# Nanobody recognition of a DUF5678 protein

The target was a DUF5678 domain-containing protein from Bacteria candidate phyla.

Target sequence: MAAIDWTKIYKKYKGLWVALKDDEQTVISSGKTLKETAEKAKTKGFEKPIFMRIPQRVSYFAGKNYIR

Starting nanobody, numbered sequentially along the chain: QVQLQESGGGLVQAGGSLRLSCAASGHTFSIIEIGWFRQAPGKEREFVGAINFGDDKTSYADSVKDRFTISRDNAKNTVYLEMNNLKPEDTAVYYCAAFSRVKYLFGIPSYRSYWGQGTQVTVSS

Predicted starting complex, target first:
Amino acid sequence: MAAIDWTKIYKKYKGLWVALKDDEQTVISSGKTLKETAEKAKTKGFEKPIFMRIPQRVSYFAGKNYIR
Amino acid sequence: QVQLQESGGGLVQAGGSLRLSCAASGHTFSIIEIGWFRQAPGKEREFVGAINFGDDKTSYADSVKDRFTISRDNAKNTVYLEMNNLKPEDTAVYYCAAFSRVKYLFGIPSYRSYWGQGTQVTVSS
């Protein structure tokens, strides 16, 4: 259920960096900066995770095409 | 699929200067940021500074601000760390790391890091 998983990630981590496992779904760590997020992931044994910055706004589909 | 090679390390007297290079090869168009890190014996690796490839904005750790300068040569895919007024506490192995876009997940770009093997900087008093 991709939409539900995405909503949970947005809600929990908006405005933050996250480090994910290679499954592209499991959050290892999060932080205000990439550096902090990477250091936390390394402490948990993940030296090369996938990184994403979760946008602050959760408006993926809500009329975002050329709002006037 | 990015390879990094640091160079320019060596022995230098306190108060001296040194310039490190980080040469990138492979999928260099995917690089969004290159950062410098260092690790002294018996200490944890620490952030030194970084340069964003989109706007060339730089950032630095407080301990090196005003003394270190990061710059970039777009034609050579090379990032430099210019270190001035070096101190014995700057002695460390210096690493560069590239943060590269690999794919989009749910419309958001995702990234991985790629690391060089490091170059030794030794500052004698």
């Amino acid at each position: 259920m991709a939409a539900i998983d995405w909503t949970k990630i947005y809600k929990k981590y908006k405005g933050l960096w996250v480090a994910l496992k290679d499954d592209e779904q499991t959050v290892i760590s999060s932080g205000k900066t990439l550096k902090e997020t990477a250091e936390k992931a390394k402490t948990k044994g993940f030296e090369k995770p996938i990184f994403m910055r979760i946008p602050q706004r959760v408006s993926y589909f809500a009329g975002k095409n050329y709002i006037r | 699929q990015v390879q990094l090679q640091e160079s320019g390390g060596g022995l230098v007297q306190a108060g001296g200067s040194l310039r490190l290079s980080c040469a990138a090869s492979g999928h260099t168009f995917s690089i969004i940021e290159i950062g410098w890190f260092r690790q002294a014996p018996g200490k944890e690796r620490e952030f030194v500074g970084a340069i964003n490839f989109g706007d060339d904005k730089t950032s630095y750790a407080d301990s090196v601000k005003d003394r270190f300068t990061i710059s970039r040569d777009n034609a050579k895919n090379t990032v430099y760390l210019e270190m001035n007024n070096l101190k014995p506490e700057d002695t460390a192995v210096y690493y560069c790391a590239a943060f590269s876009r690999v794919k989009y997940l749910f419309g958001i770009p995702s990234y991985r890091s790629y690391w060089g093997q490091g170059t030794q900087v030794t500052v004698s008093s």

All structures and outcomes described here came from computation, and none was measured in an experiment.

## CDR3 around target Trp6, Tyr10 and Met52

The first step, Val102Ile with Phe106Gly in the binder's CDR3 loop, was inferior by the score to the starting design. Val102 had made no steady contact, while Phe106 had rested against target Trp6. Glycine removed that aromatic surface, but the variant could not be placed reliably on the target, so the cause remained uncertain.

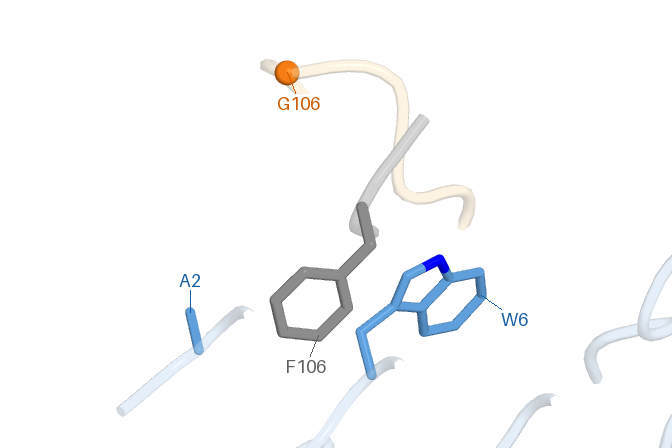
Phe106Gly overlaid on the earlier pose near target Ala2 and Trp6, with the old side chain gray, the new residue orange and the target's residues blue. These views use one predicted model apiece and draw its polar contacts as dashes; only those that persist from model to model count as bonds in the text.

Phe99Leu with Leu105Arg, also made on the starting design, was strongly disfavored by the calculation. Phe99 had touched target Leu34, and Leu105 had lain against target Glu24 and Met52. No dependable pose emerged. Arginine might have paired with the glutamate, but its charge may have been poorly suited to the neighboring methionine.

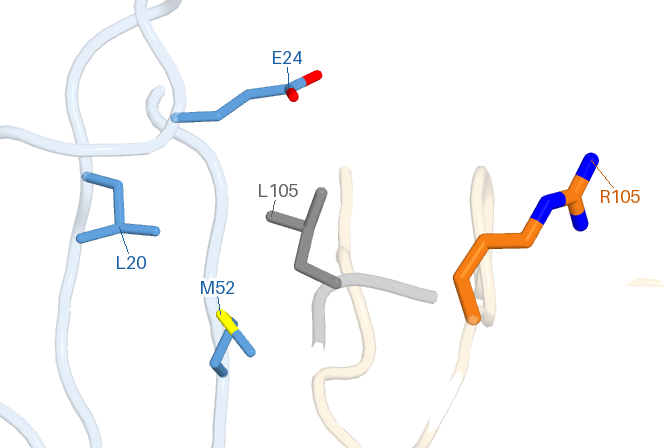
Leu105Arg overlaid on the earlier pose, with target Leu20, Glu24 and Met52.

Phe106Gly, Ser110Ala and Ser113Phe together were predicted to strengthen binding and gave the new running best. Ser113 had only grazed the target, whereas Phe113 settled against its Leu34 and Phe51, a natural nonpolar seat for a ring. Ala110 made lighter contact with target Met52 than serine had. Position 106 gave up target Trp6, but Gly106 and Leu105 formed backbone hydrogen bonds to target Tyr10. Binder Ile108 also gained contact with that tyrosine, and binder Phe99 with target Trp17. Given the first step, the value of glycine apparently depended on the accompanying swaps.

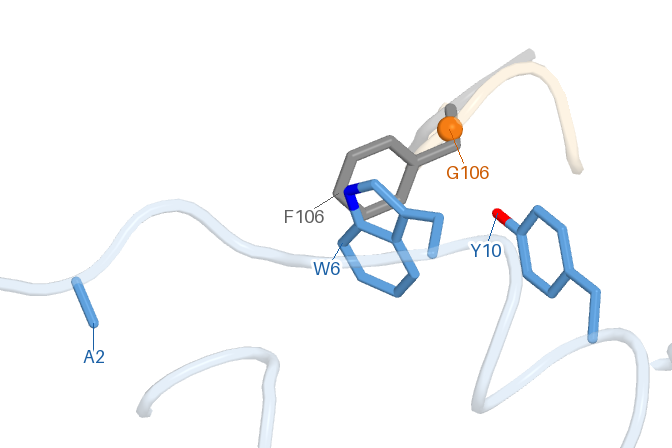
Phe106Gly beside target Ala2, Trp6 and Tyr10.

The combination of Leu105His, Ile108Leu and Arg112Lys was far inferior by the score. Leu105 had contacted target Trp6, Glu24 and Met52, and Ile108 had fitted against target Tyr10, Met52 and Pro55. Arg112 had formed a salt bridge with target Asp22 and a hydrogen bond to the backbone of target Lys48. The variant had no convincing placement. Histidine added polarity, leucine moved a branch and lysine offered fewer hydrogen bond donors, any of which could have mattered.

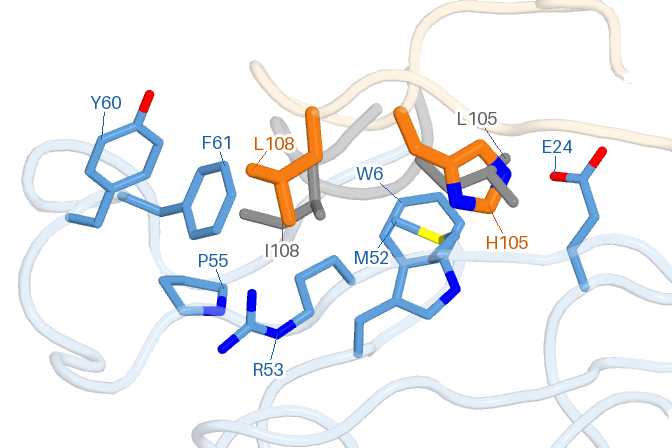
Leu105His and Ile108Leu among target residues including Trp6, Glu24, Met52 and Pro55.

## Target Ile50, Phe51 and their surroundings

The calculation favored Ile32Val with Val102Ile, and both swaps joined the running best. Position 32, in CDR1, had no steady contact before or after. Ile102, one carbon larger than valine, reached target Ile50, and binder Ala110 now sat against target Met52. The added nonpolar contact was a plausible reason for the gain. Both swaps from the disfavored first step had now been accepted in a different setting.

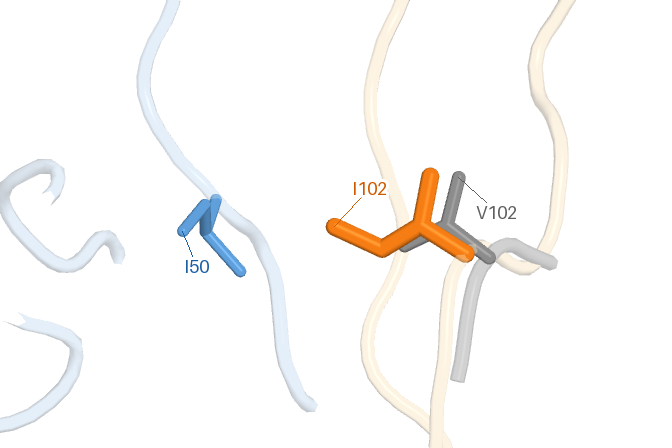
Val102Ile next to target Ile50.

Phe99Tyr with Pro109Glu was predicted to weaken binding greatly. Phe99 had nestled among target Trp17, Leu34 and Phe51, while Pro109 had only brushed the target strand from Phe51 to Arg53. No reliable complex was modelled. A hydroxyl may have been costly in that nonpolar patch, or the loop may have needed proline's rigidity.

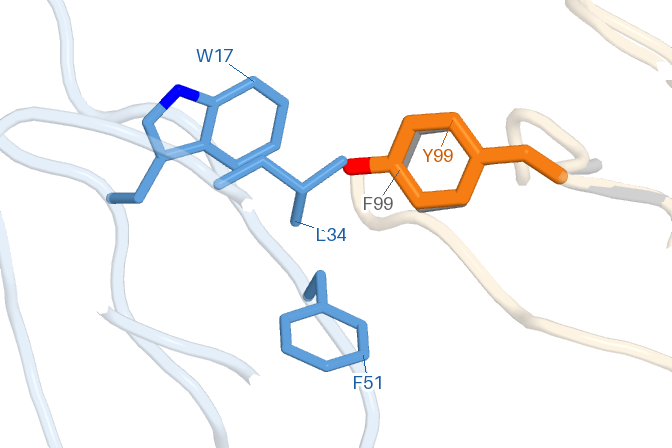
Phe99Tyr overlaid on the earlier pose, with target Trp17, Leu34 and Phe51.

The next step, Ile102Asp, Gly106Ser and Gly107Asp, was disfavored by the calculation. Asp102 lost the contact with target Ile50, as might be expected of a charged group facing a hydrocarbon. Ser106 met target Trp6 instead of bonding to Tyr10, and Asp107 merely skimmed target Lys64 and Asn65. Binder Leu105 also lost its bond to target Tyr10, and binder Lys103 its packing against target Glu24.

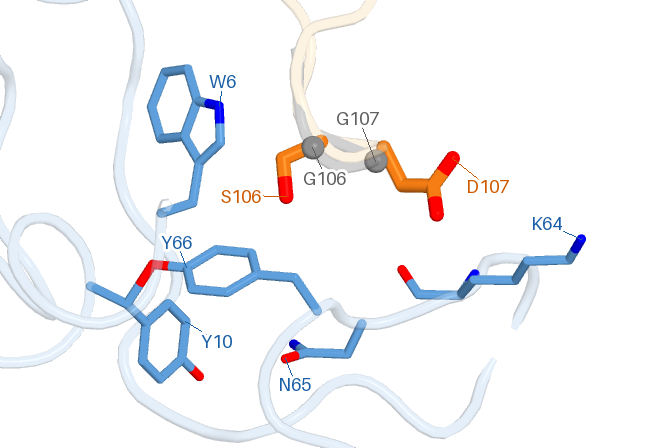
Gly106Ser and Gly107Asp with target Trp6, Tyr10, Lys64, Asn65 and Tyr66.

Phe99Met with Phe113Ile proved inferior by the score. Met99 kept target Trp17 and Leu34 but no longer reached Phe51, while Ile113 retained target Leu34 and Phe51. Since both replacements were hydrophobic, the result suggested that this patch preferred a broad, flat ring in at least one of these positions.

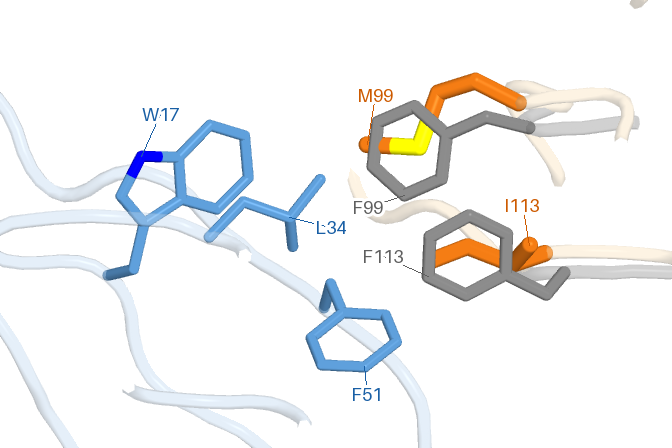
Phe99Met and Phe113Ile with target Trp17, Leu34 and Phe51.

## The CDR3 turn and its flanks

The calculation heavily disfavored Ile102Leu, Leu105Val, Gly106Pro and Arg112Met as a set. The original residues had supplied packing on target Ile50 and Met52, the bonds to target Tyr10 and the salt bridge to target Asp22. Proline restricts the backbone and methionine carries no charge, but without a trustworthy pose the loss could not be apportioned.

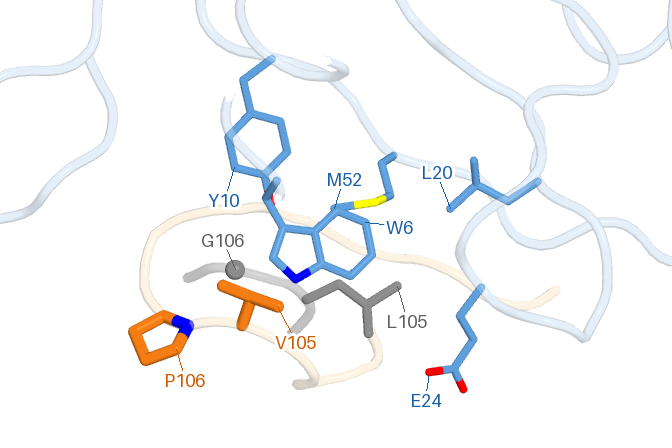
Leu105Val and Gly106Pro overlaid on the earlier pose, with target Trp6, Tyr10, Leu20, Glu24 and Met52.

Lys103Tyr with Phe113Val was far inferior by the score. Lys103 had formed a salt bridge with target Glu24, and Phe113 had covered target Leu34 and Phe51. The variant's position was unresolved, perhaps because it had given up both a complementary charge and much of a nonpolar surface.

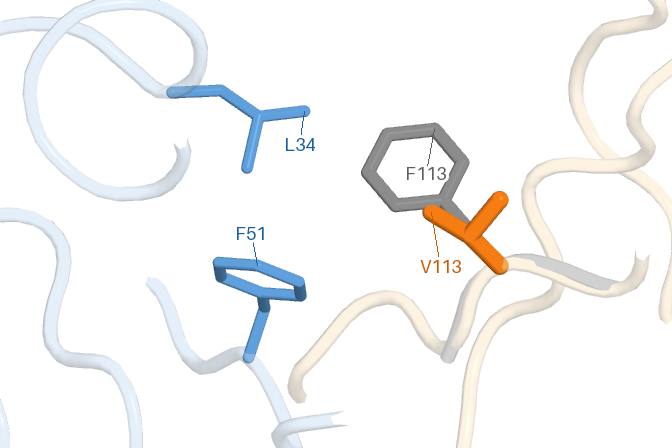
Phe113Val overlaid on the earlier pose, with target Leu34 and Phe51.

Pairing Phe99Leu with Gly106Tyr was predicted to weaken binding. Leu99 held on to target Leu34 but lost Trp17 and Phe51. Tyr106 leaned on target Trp6, and the backbone bonds from binder positions 105 and 106 to target Tyr10 disappeared. As with serine, a side chain at 106 seemed to disturb the turn that presented those backbone groups.

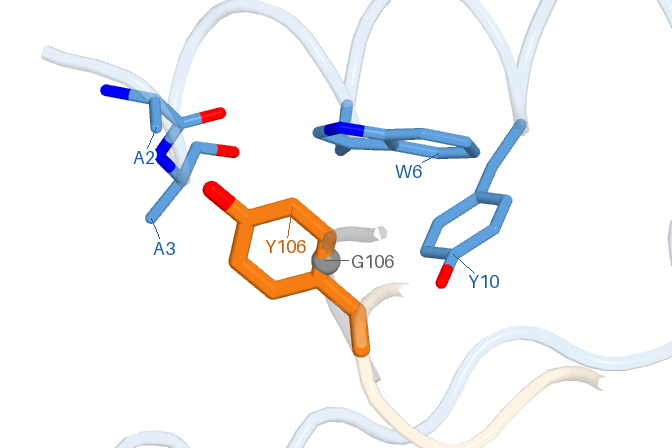
Gly106Tyr near target Ala2, Ala3, Trp6 and Tyr10.

## Along the target strand from Ile50 to Arg53

Gly107Asn, Pro109Val and Tyr111Trp were together strongly disfavored by the calculation. Gly107 and Pro109 had made little or no contact, but Tyr111 had lain against target Phe51 and joined it through a hydrogen bond between their backbones. No credible pose was found. The larger ring or an altered loop shape could have disrupted this pairing.

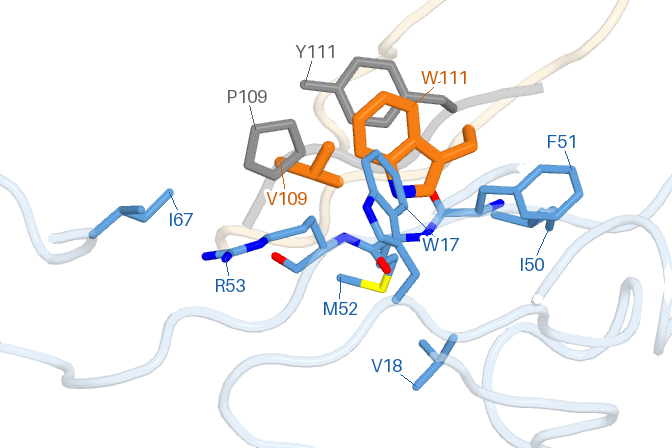
Tyr111Trp and Pro109Val overlaid on the earlier pose, with target residues including Trp17, Ile50, Phe51, Met52 and Arg53.

A step combining Ile34Val, Gly106His, Ala110Val and Phe113Ser was inferior by the score. Binder position 34 still had no steady contact. In a shifted pose, His106 packed against and hydrogen bonded to target Trp6, and Val110 touched target Ile50 as well as Met52. These gains apparently failed to offset the losses: Ser113 left target Leu34 and Phe51, binder Ile102 left target Ile50, and the bonds to target Tyr10 were gone.

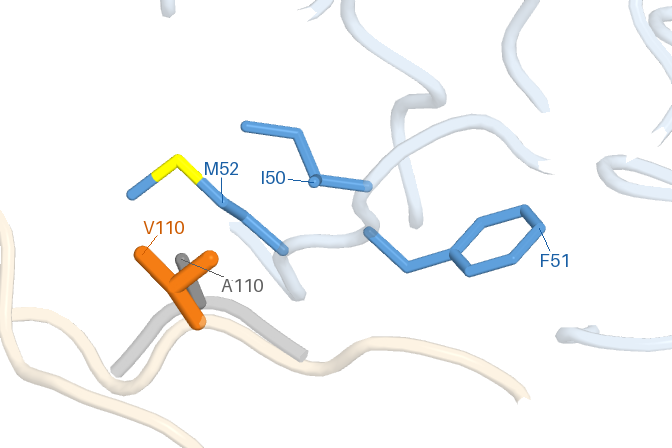
Ala110Val alongside target Ile50, Phe51 and Met52.

## CDR2 and the base of CDR3

Asp55Asn, Lys57Arg, Ser100Ala and Phe113Tyr were jointly superior by the score and were carried into the running best. Positions 55, 57 and 100 had no steady target contact in either form. Tyr113 kept the ring's place on target Leu34 and Phe51, while binder Tyr111 lost its packing on Phe51 but retained the backbone bond. The contacts did not explain the improvement.

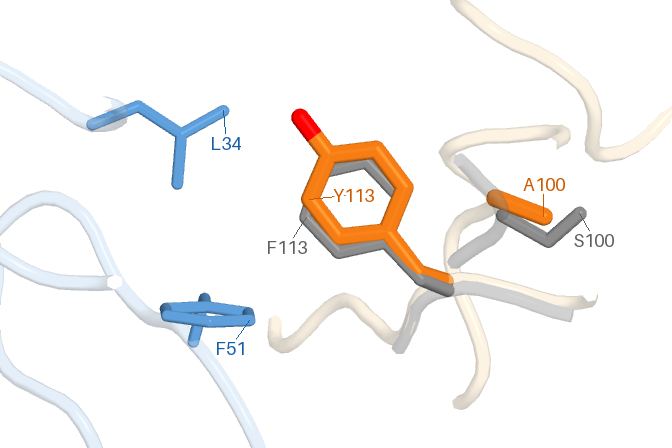
Phe113Tyr and Ser100Ala with target Leu34 and Phe51.

Phe99Ile, Gly107His and Arg112Phe in combination were predicted to weaken binding sharply. Phe99 had spanned target Trp17, Leu34 and Phe51, Gly107 had grazed target Asn65 and Ile67, and Arg112 had paired with target Asp22. The variant could not be positioned with confidence, and the loss of the ring at 99 or the charge at 112 was a plausible cause.

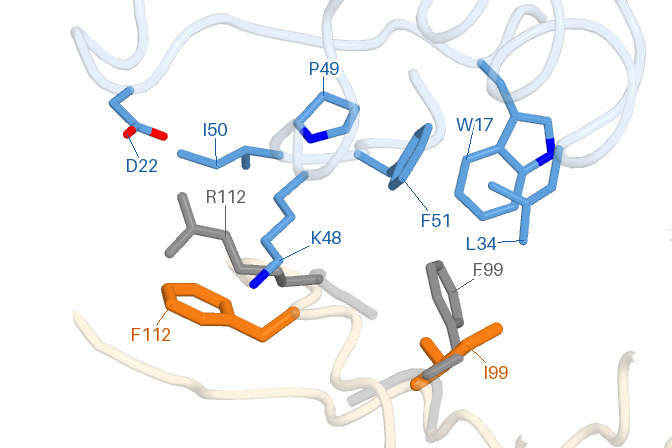
Arg112Phe and Phe99Ile overlaid on the earlier pose, with target residues including Trp17, Asp22, Leu34 and Phe51.

Tyr104Trp with Tyr113Lys was about equal by the score, and the running best stayed as it was. Tyr104 had rested on target Arg68, whereas Trp104 found no steady partner. The pose shifted, and Lys113 exchanged target Leu34 and Phe51 for Ile67, packing against it and hydrogen bonding to its backbone. Binder Tyr111 regained its packing on target Phe51, so new contacts may have balanced those lost.

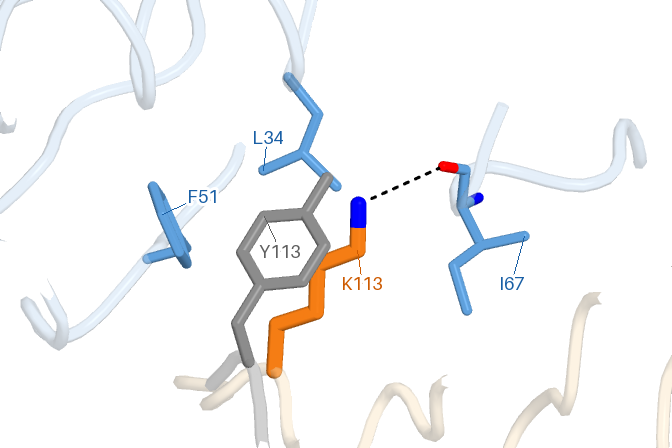
Tyr113Lys with target Leu34, Phe51 and Ile67.

## The whole interface

The overall best design carried Ile32Val, Asp55Asn, Lys57Arg, Ser100Ala, Val102Ile, Phe106Gly, Ser110Ala and Ser113Tyr. It was far superior to the start by the score, and its interface was predicted with confidence.

Final sequence: QVQLQESGGGLVQAGGSLRLSCAASGHTFSIVEIGWFRQAPGKEREFVGAINFGNDRTSYADSVKDRFTISRDNAKNTVYLEMNNLKPEDTAVYYCAAFARIKYLGGIPAYRYYWGQGTQVTVSS

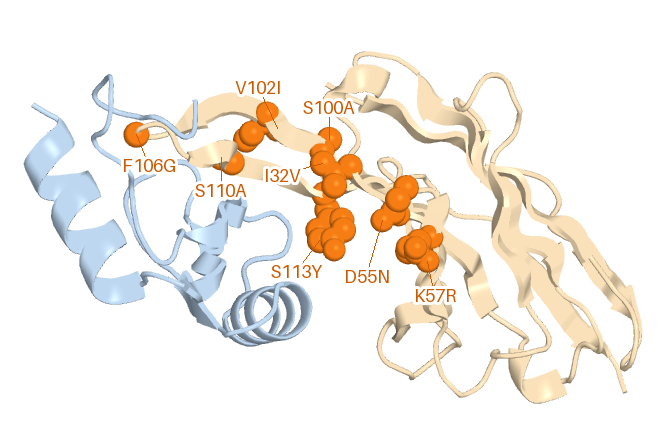
The final complex, with the target pale blue, the binder pale orange and the side chains that differ from the start as orange spheres.

The predictions favored an interface carried by CDR3. Binder Phe99 and an aromatic residue at 113 covered the target patch of Trp17, Leu34 and Phe51, although lysine at 113 was tolerated in a shifted pose. Aliphatic side chains at binder positions 102, 105 and 108 suited the nonpolar surface around target Ile50, Met52 and Trp6. Glycine at 106 accompanied backbone bonding to target Tyr10, and binder Tyr111 paired with the backbone of target Phe51. Binder Lys103 and Arg112 matched the charges of target Glu24 and Asp22, respectively.

The calculation disfavored variants that replaced binder Phe99, Leu105, Pro109 or Arg112, removed the charge at 103, or put a side chain back at 106. Because every swap was made alongside others, these are patterns to avoid rather than isolated effects of single residues.